A minibinder against the TsaE protein

The target was TsaE, a tRNA threonylcarbamoyladenosine biosynthesis protein from a Paracoccaceae bacterium. Its site comprised a strand available for backbone pairing, a neighbouring helix and the start of the chain.

Target sequence, possibly one domain of the protein: MTPLVSESESHTQEIAIKLLPYLEAGMVLLLNGPIGAGKSVFARAIISSLLAKSDREEDIPSPTFTLVQSYETEEFEIWHVDLYRIESELEIIELGLEEAFETSLCIIEWGEKLGRFTPDNHIEISFEPMTSFKSGRRLTFTTKDSKYAHRIARALE

Starting binder, 63 residues: MKEYKLVKGAKLFEYSDKVVALEYKGFIYVYLMGPEYLDENGKVDIPLVIKVMDELIKKYEAR

Backbone model:
């Protein structure tokens, strides 16, 4: 239900940082929105901050062409996935996401490309650019899981 | 956490001064409300939010 309006002003990096204490292995974050809407900024903010908590510093290149980049922390592995270039179900199967969905924190750009491979339990984060507000993104968090909804709400308060 | 009934079986939950959630057709949408949806005390204007969300749900259902 993407037509529902979120009227929050968001600093994409600040929101990502607020979520950090509530992220864990087994969570799948699907980042949806047009090109340039802030998905990659959000993903990199999470990854760099989690790596920093483990005293690690790495370059976080875009996975648009590599499709998958993984990072190890003291707590869990992070999979940063960009499905923009995916054109078929076979390509999705070849990425090996099934195990990662259960064992890792997965941050997936263009997650609508997953189709029927979408995990039943996930958090969708929709990004809408605000053309009249240069630093703003309209972010909406959607889930079927009331425990995830509670974690998100607490992170944002 | 206060709960409010909306049209078409939807529900609004007030989590904090600026955070609400809409439950509709099995999905939960979490919002950090922008300043235009806050009252003079910086708290979410619940009557305004209900009005806006009811209108959006009605438009969605009528598509």
């Amino acid at each position: 239900m993407t037509p529902l309006v979120s009227e929050s002003e968001s600093h994409t990096q600040e929101i990502a940082i607020k979520l950090l204490p509530y992220l864990e292995a087994g969570m799948v974050l699907l980042l949806n929105g047009p090109i340039g809407a802030g998905k990659s900024v959000f993903a990199r903010a999470i990854i760099s901050s989690l790596l920093a908590k483990s005293d690690r510093e790495e370059d976080i290149p875009s996975p648009t062409f590599t499709l998958v980049q993984s990072y190890e922390t003291e707590e869990f592995e992070i999979w940063h996935v960009d499905l923009y270039r995916i054109e078929s179900e076979l390509e999705i199967i070849e990425l090996g996401l099934e195990e990662a969905f259960e064992t890792s924190l997965c941050i997936i750009e263009w997650g609508e490309k997953l189709g029927r491979f979408t995990p039943d339990n996930h958090i969708e984060i929709s990004f809408e650019p605000m053309t009249s507000f240069k630093s703003g993104r309209r972010l909406t968090f959607t889930t079927k899981d009331s425990k995830y909804a509670h974690r998100i709400a607490r992170a944002l308060e | 956490m206060k709960e409010y009934k909306l049209v078409k079986g939807a529900k609004l939950f007030e989590y904090s001064d600026k955070v609400v959630a809409l439950e509709y057709k099995g999905f939960i949408y979490v919002y950090l409300m922008g300043p235009e949806y806050l009252d003079e005390n910086g708290k979410v204007d619940i009557p305004l939010v209900i009005k806006v969300m009811d209108e959006l749900i009605k438009k969605y259902e009528a598509r």

All complexes described here were computed models, and all binding outcomes were predictions drawn from them, not measurements.

Initially, the binder's fourth strand formed backbone hydrogen bonds with target Phe141 and Thr143, while binder Tyr15, Ser16 and Val19 lay along the target helix and its end.

The first mutant had serine in place of Tyr15, arginine in place of Gly26 and lysine in place of Tyr31. Tyr15 had rested on target His150 and Ala153, and Tyr31 on target Thr140, while Gly26 grazed target Thr143 and Lys144. The set amounted to a large downgrade in predicted binding. No reliable pose emerged, perhaps because the aromatic packing was gone.

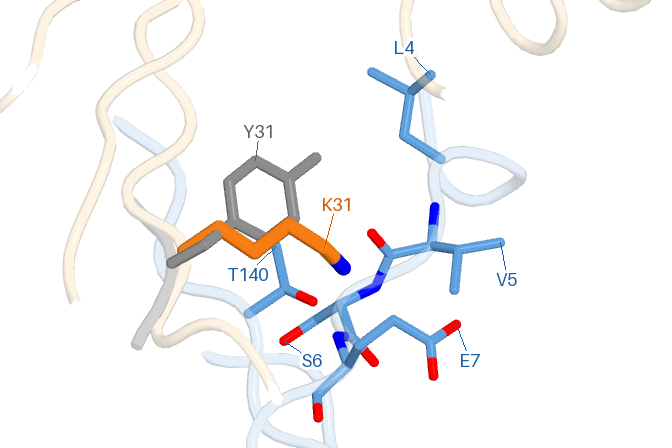
Lysine (orange) in place of binder Tyr31 (gray), laid onto the earlier pose, with target Leu4, Val5 and Thr140 in blue. Here and below, any dashes link polar atoms that lie close in one sampled model; the discussion ignores those that don't recur across predictions.

Next came asparagine in place of Ile28, tryptophan in place of Tyr29 and valine in place of Leu56, which lacked a steady contact. Ile28 had paired with target Thr143 and touched target Ser146 and Ala149; Tyr29 had covered target Thr140 and Thr142. Relative to the current lead, this made a poorer predicted binder. Its placement was uncertain, and a polar amide may have suited the isoleucine's niche badly.

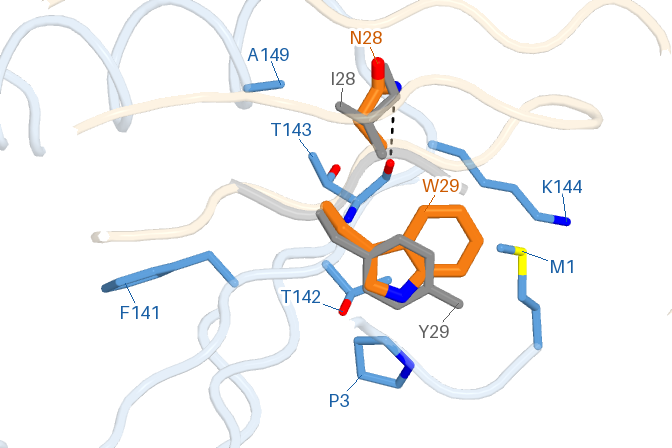
Asparagine and tryptophan in place of binder Ile28 and Tyr29, with target Thr142, Thr143 and Ala149.

Another mutant had histidine in place of Tyr15, on the target helix, glutamate in place of Tyr29, on the target strand, and asparagine in place of Tyr37, which had no lasting partner. Computed affinity fell steeply. The binder found no dependable pose, possibly because smaller, more polar groups covered those surfaces poorly.

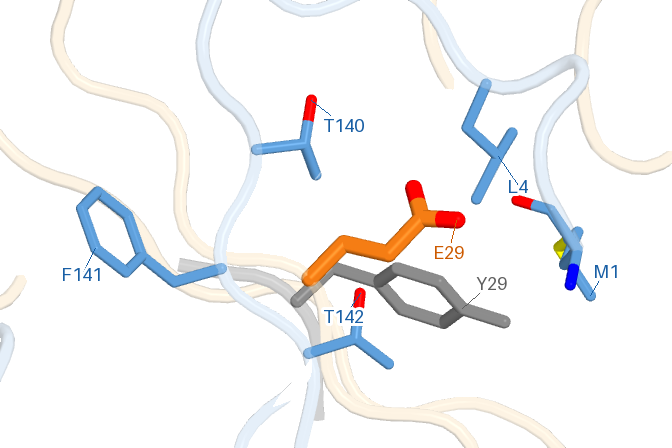
Glutamate in place of binder Tyr29, laid onto the earlier pose, with target Thr140 and Thr142.

Alanine in place of Leu32 was combined with aspartate in place of Glu36 and arginine in place of Tyr37. Only Leu32 had reached the target, brushing its Ile15 and Leu156. The modelled interaction roughly matched that of the current lead. Ala32 grazed target Ser6 and Leu156, Arg37 met target Leu4, and Tyr29 left target Thr140. The leucine's bulk appeared dispensable, but the substitutions were not kept.

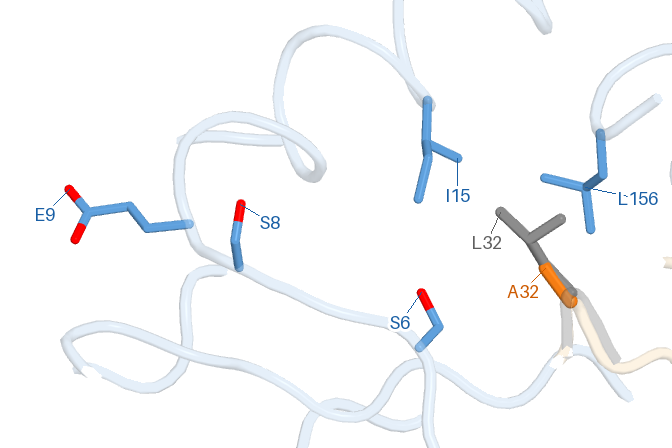
Alanine in place of binder Leu32, with target Ser6, Ile15 and Leu156.

Aspartate in place of Ile28, the residue against target Ser146 and Ala149, came with alanine in place of Tyr24 and asparagine in place of Gly34, neither a steady contact. This mutant performed far worse than the current lead in prediction. It could not be placed confidently, plausibly because burying a carboxylate is costly.

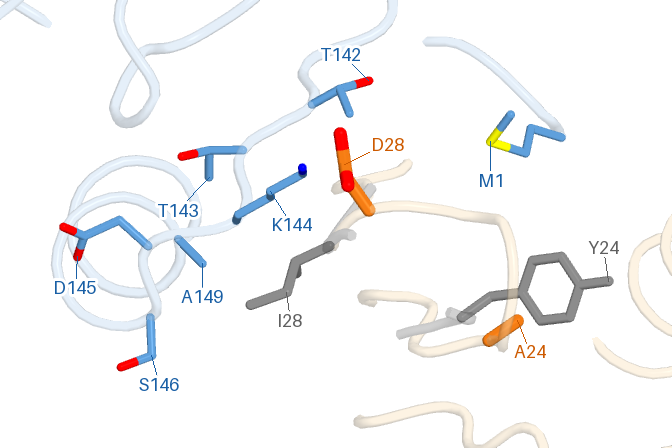
Aspartate and alanine in place of binder Ile28 and Tyr24, with target Thr143, Ser146 and Ala149.

Asparagine in place of Gly34 recurred with asparagine in place of Phe27, which had leaned on target Thr142 and Lys144. Predicted binding came out about equal, and the current lead stayed. In a shifted pose, Asn27 kept those neighbours and Asn34 hydrogen-bonded to the backbone of target Thr2. Position 27 apparently needed no ring.

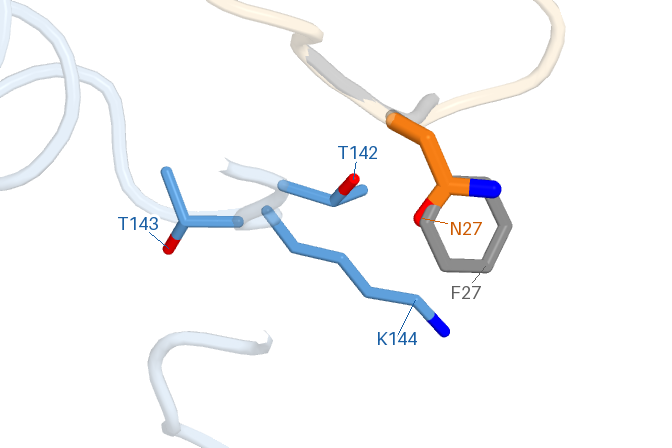
Asparagine in place of binder Phe27, with target Thr142, Thr143 and Lys144.

The seventh mutant had leucine in place of Tyr29, over target Thr140 and Thr142, and isoleucine in place of Leu32, near target Ile15 and Leu156. The pair was a downgrade to predicted binding. Without a trustworthy pose, neither the lost ring nor the altered branching could be singled out.

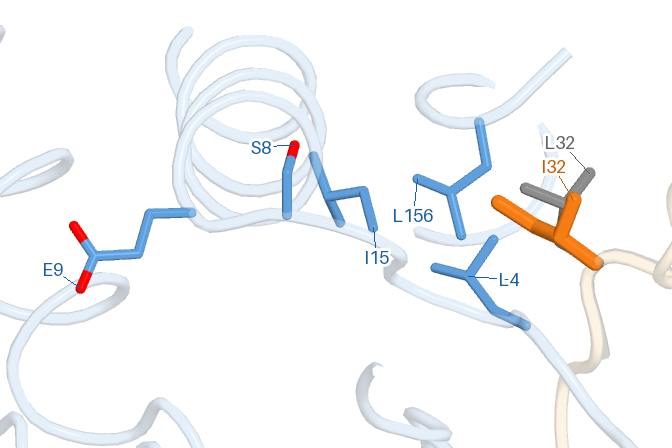
Isoleucine in place of binder Leu32, with target Leu4, Ile15 and Leu156.

Glutamine in place of Glu14, off the interface, accompanied aspartate in place of Phe27, beside target Thr142 and Lys144, and lysine in place of Leu32, near target Ile15 and Leu156. These made a better predicted binder, which became the current lead. Asp27 still touched target Thr142 and formed a salt bridge with target Lys144. Lys32 hydrogen-bonded to the backbone of target Leu156, and Ile28 gained packing against target Thr143. The new polar pairings probably outweighed repulsion between Lys32 and nearby target Lys18.

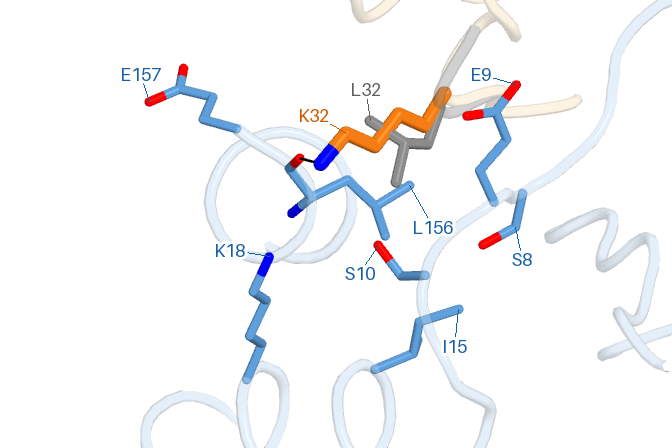
Lysine in place of binder Leu32, with target Lys18, Leu156 and Glu157.

Methionine in place of Val30 was then paired with asparagine in place of Tyr31. Val30 had bonded to the target's Phe141 backbone and nestled among its Ala149, Ile152 and Ala153; Tyr31 had bonded to its Leu4 backbone and touched its Val5 and Thr140. Expected affinity dropped sharply. No convincing pose remained; methionine may have crowded a snug space while asparagine gave up the ring's packing.

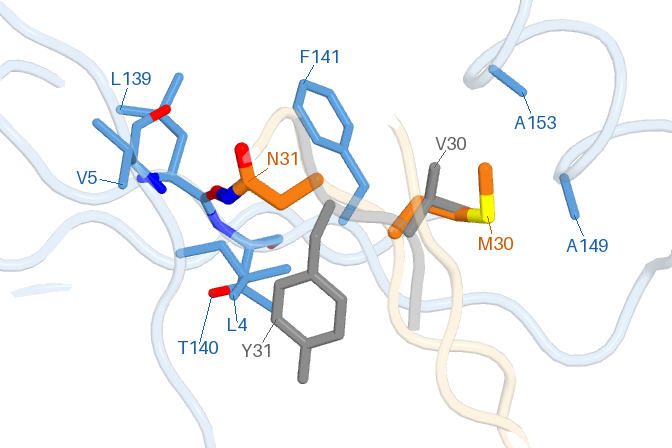
Methionine and asparagine in place of binder Val30 and Tyr31, with target Leu4, Phe141 and Ala153.

Alanine in place of Val30, facing the same target helix, came with alanine in place of Glu36, which had no regular partner. The modelled interaction was much weaker than that of the current lead. The pose was unresolved, and alanine plausibly left the valine's space underfilled.

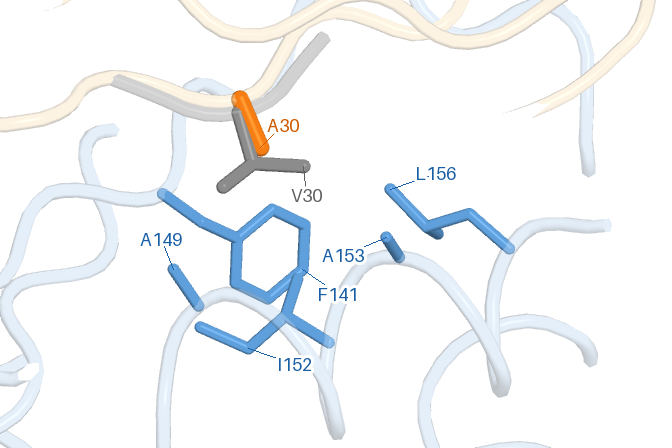
Alanine in place of binder Val30, laid onto the earlier pose, with target Ala149, Ile152 and Ala153.

The next mutant had lysine in place of Tyr15, threonine in place of Lys25 and phenylalanine in place of Met33. These had respectively covered target His150 and Ala153, skimmed target Lys144 and touched target Val5. It was predicted to perform worse than the current lead. Its position was unclear, but the result again suggested a role for the tyrosine.

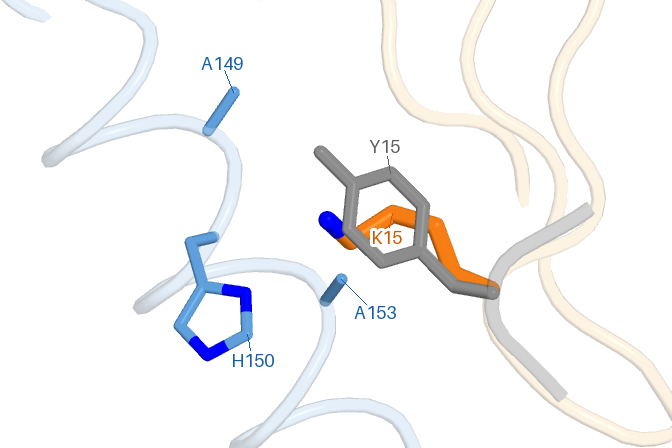
Lysine in place of binder Tyr15, laid onto the earlier pose, with target Ala149, His150 and Ala153.

Leucine in place of Phe13, off the interface, joined proline in place of Gly34, which had brushed target Ser6 and Glu7. Computed binding came out stronger, and both were carried forward. Pro34 only grazed target Val5, while Tyr31 lost that residue and Leu56 lost target Leu4. The contacts did not explain the gain, though proline may have stiffened its loop.

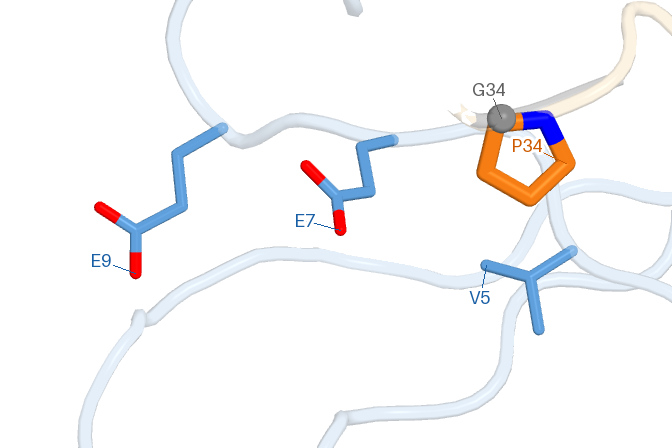
Proline in place of binder Gly34, with target Val5, Glu7 and Glu9.

Isoleucine in place of Tyr29 came with methionine in place of both Ile50 and Leu56. Tyr29 had touched target Thr142, Leu56 target Pro3, and Ile50 nothing on the target consistently. This was an upgrade to predicted binding and became the current lead. Ile29 kept the threonine contact, Met56 skimmed target Met1, and Met50 stayed clear. Isoleucine's preference for strands might explain why it fared differently from leucine, although neither was tested alone.

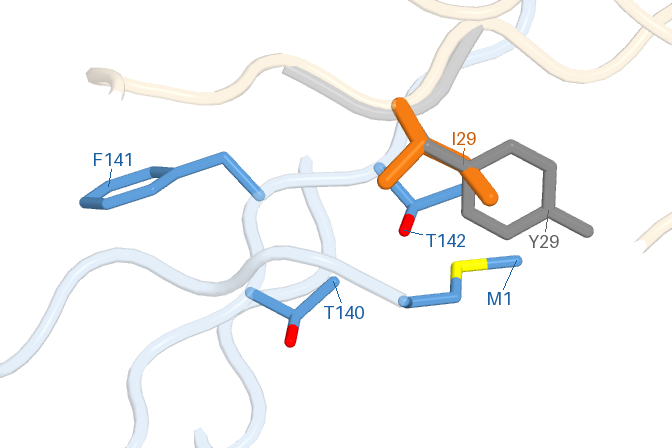
Isoleucine in place of binder Tyr29, with target Met1, Thr140 and Thr142.

Valine in place of Leu22, outside the interface, accompanied glutamine in place of Tyr31, which by then lay against target Met1 and Pro3. Relative to the current lead, they made a poorer predicted binder. Gln31 touched target Thr2 instead, probably a weak replacement for a ring on nonpolar side chains.

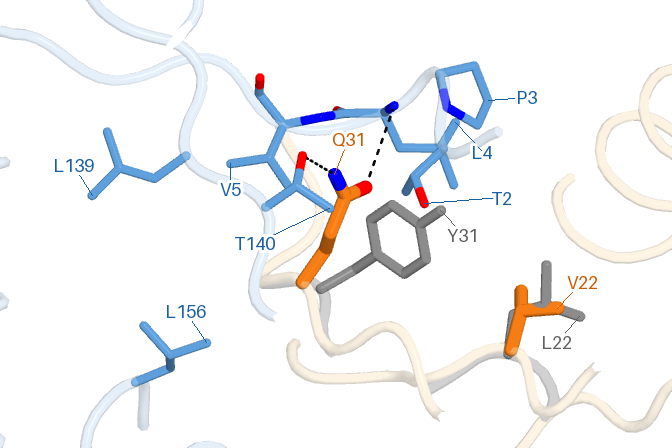
Glutamine and valine in place of binder Tyr31 and Leu22, with target Thr2, Pro3 and Leu4.

Glutamate in place of Val19, which had sat on target Ala153 and Leu156, was tried with asparagine in place of Tyr37, then touching target Thr2. Predicted affinity slipped a long way. Glu19 met target Ala153 and Arg154, Asn37 had no steady partner, and Ser16 lost target Glu157. A charge was probably ill suited to the valine's nonpolar patch.

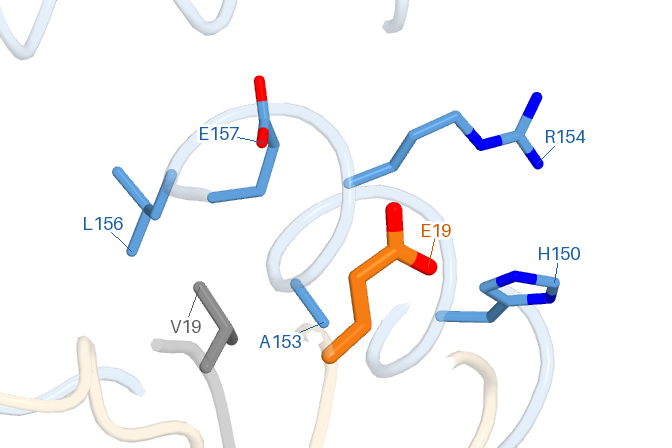
Glutamate in place of binder Val19, with target Ala153, Arg154 and Leu156.

Proline in place of Lys5 and asparagine in place of Asp54 altered positions without steady target contacts. The modelled interaction was stronger than that of the current lead, and both were retained. Neither new residue engaged the target, so the contacts left the gain unexplained.

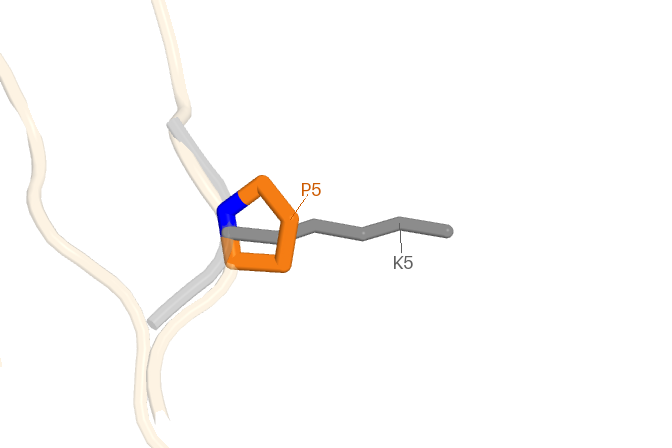
Proline in place of binder Lys5, with no target residue near enough to draw.

Another mutant had tryptophan in place of Gly26, tyrosine in place of Ile29 and glutamine in place of Tyr31. These had respectively grazed target Thr143 and Lys144, touched target Thr142, and covered target Met1 and Pro3. In prediction it performed far worse than the current lead. Trp26 added no contact, Tyr29 spread onto target Met1 and Pro3, and Gln31 bonded to the target's Leu4 backbone and touched its Val5. Those additions may not have repaid the loss of the ring at 31 or of glycine's backbone freedom.

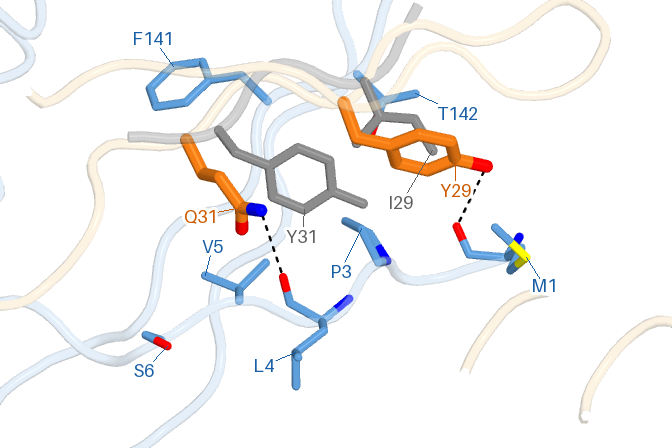
Glutamine and tyrosine in place of binder Tyr31 and Ile29, with target Met1, Pro3, Leu4 and Thr142.

Methionine in place of Leu12, arginine in place of Lys59 and histidine in place of Tyr60 all changed residues outside the interface. Expected binding came out about equal, and the current lead stood. Val19 lost target Glu157, but the new side chains made no steady target contacts, which may explain the indifference.

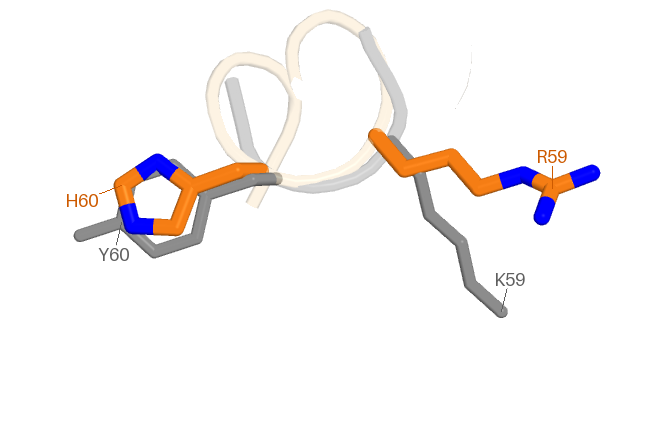
Arginine and histidine in place of binder Lys59 and Tyr60, with no target residue near enough to draw.

The best design was the sixteenth mutant, confidently modelled and predicted to bind far better than the start. It had accumulated Pro5, Leu13, Gln14, Asp27, Ile29, Lys32, Pro34, Met50, Asn54 and Met56.

Final sequence: MKEYPLVKGAKLLQYSDKVVALEYKGDIIVYKMPPEYLDENGKVDIPLVMKVMNEMIKKYEAR

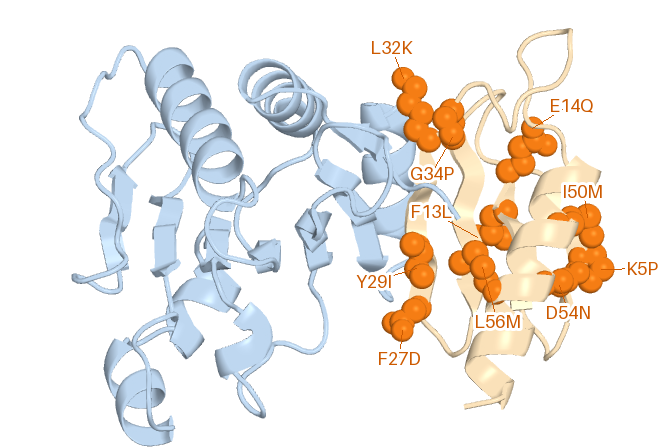
The final complex, with the target pale blue, the binder pale orange and side chains that differ from the start as orange spheres.

Because substitutions always came in groups, preferences at single positions remained inferences. The predictions favored a binder strand paired with target Phe141 and Thr143, with branched nonpolar Ile28 and Val30 facing the target helix. Aromatic Tyr15 and compact Val19 extended the binder's cover around target Ala153. Elsewhere on the strand they favored an acid at 27 facing target Lys144, isoleucine at 29 on target Thr142, tyrosine at 31 against target Met1 and Pro3, and lysine at 32 reaching the backbone of target Leu156. In the final model, the binder's nonpolar Val52, Met53 and Met56 also gathered around target Met1.

The predictions disfavored mutants with a charge at binder position 19, polar residues at 28, a longer or shorter side chain at 30, bulk in place of Gly26, or the loss of Tyr15 or Tyr31.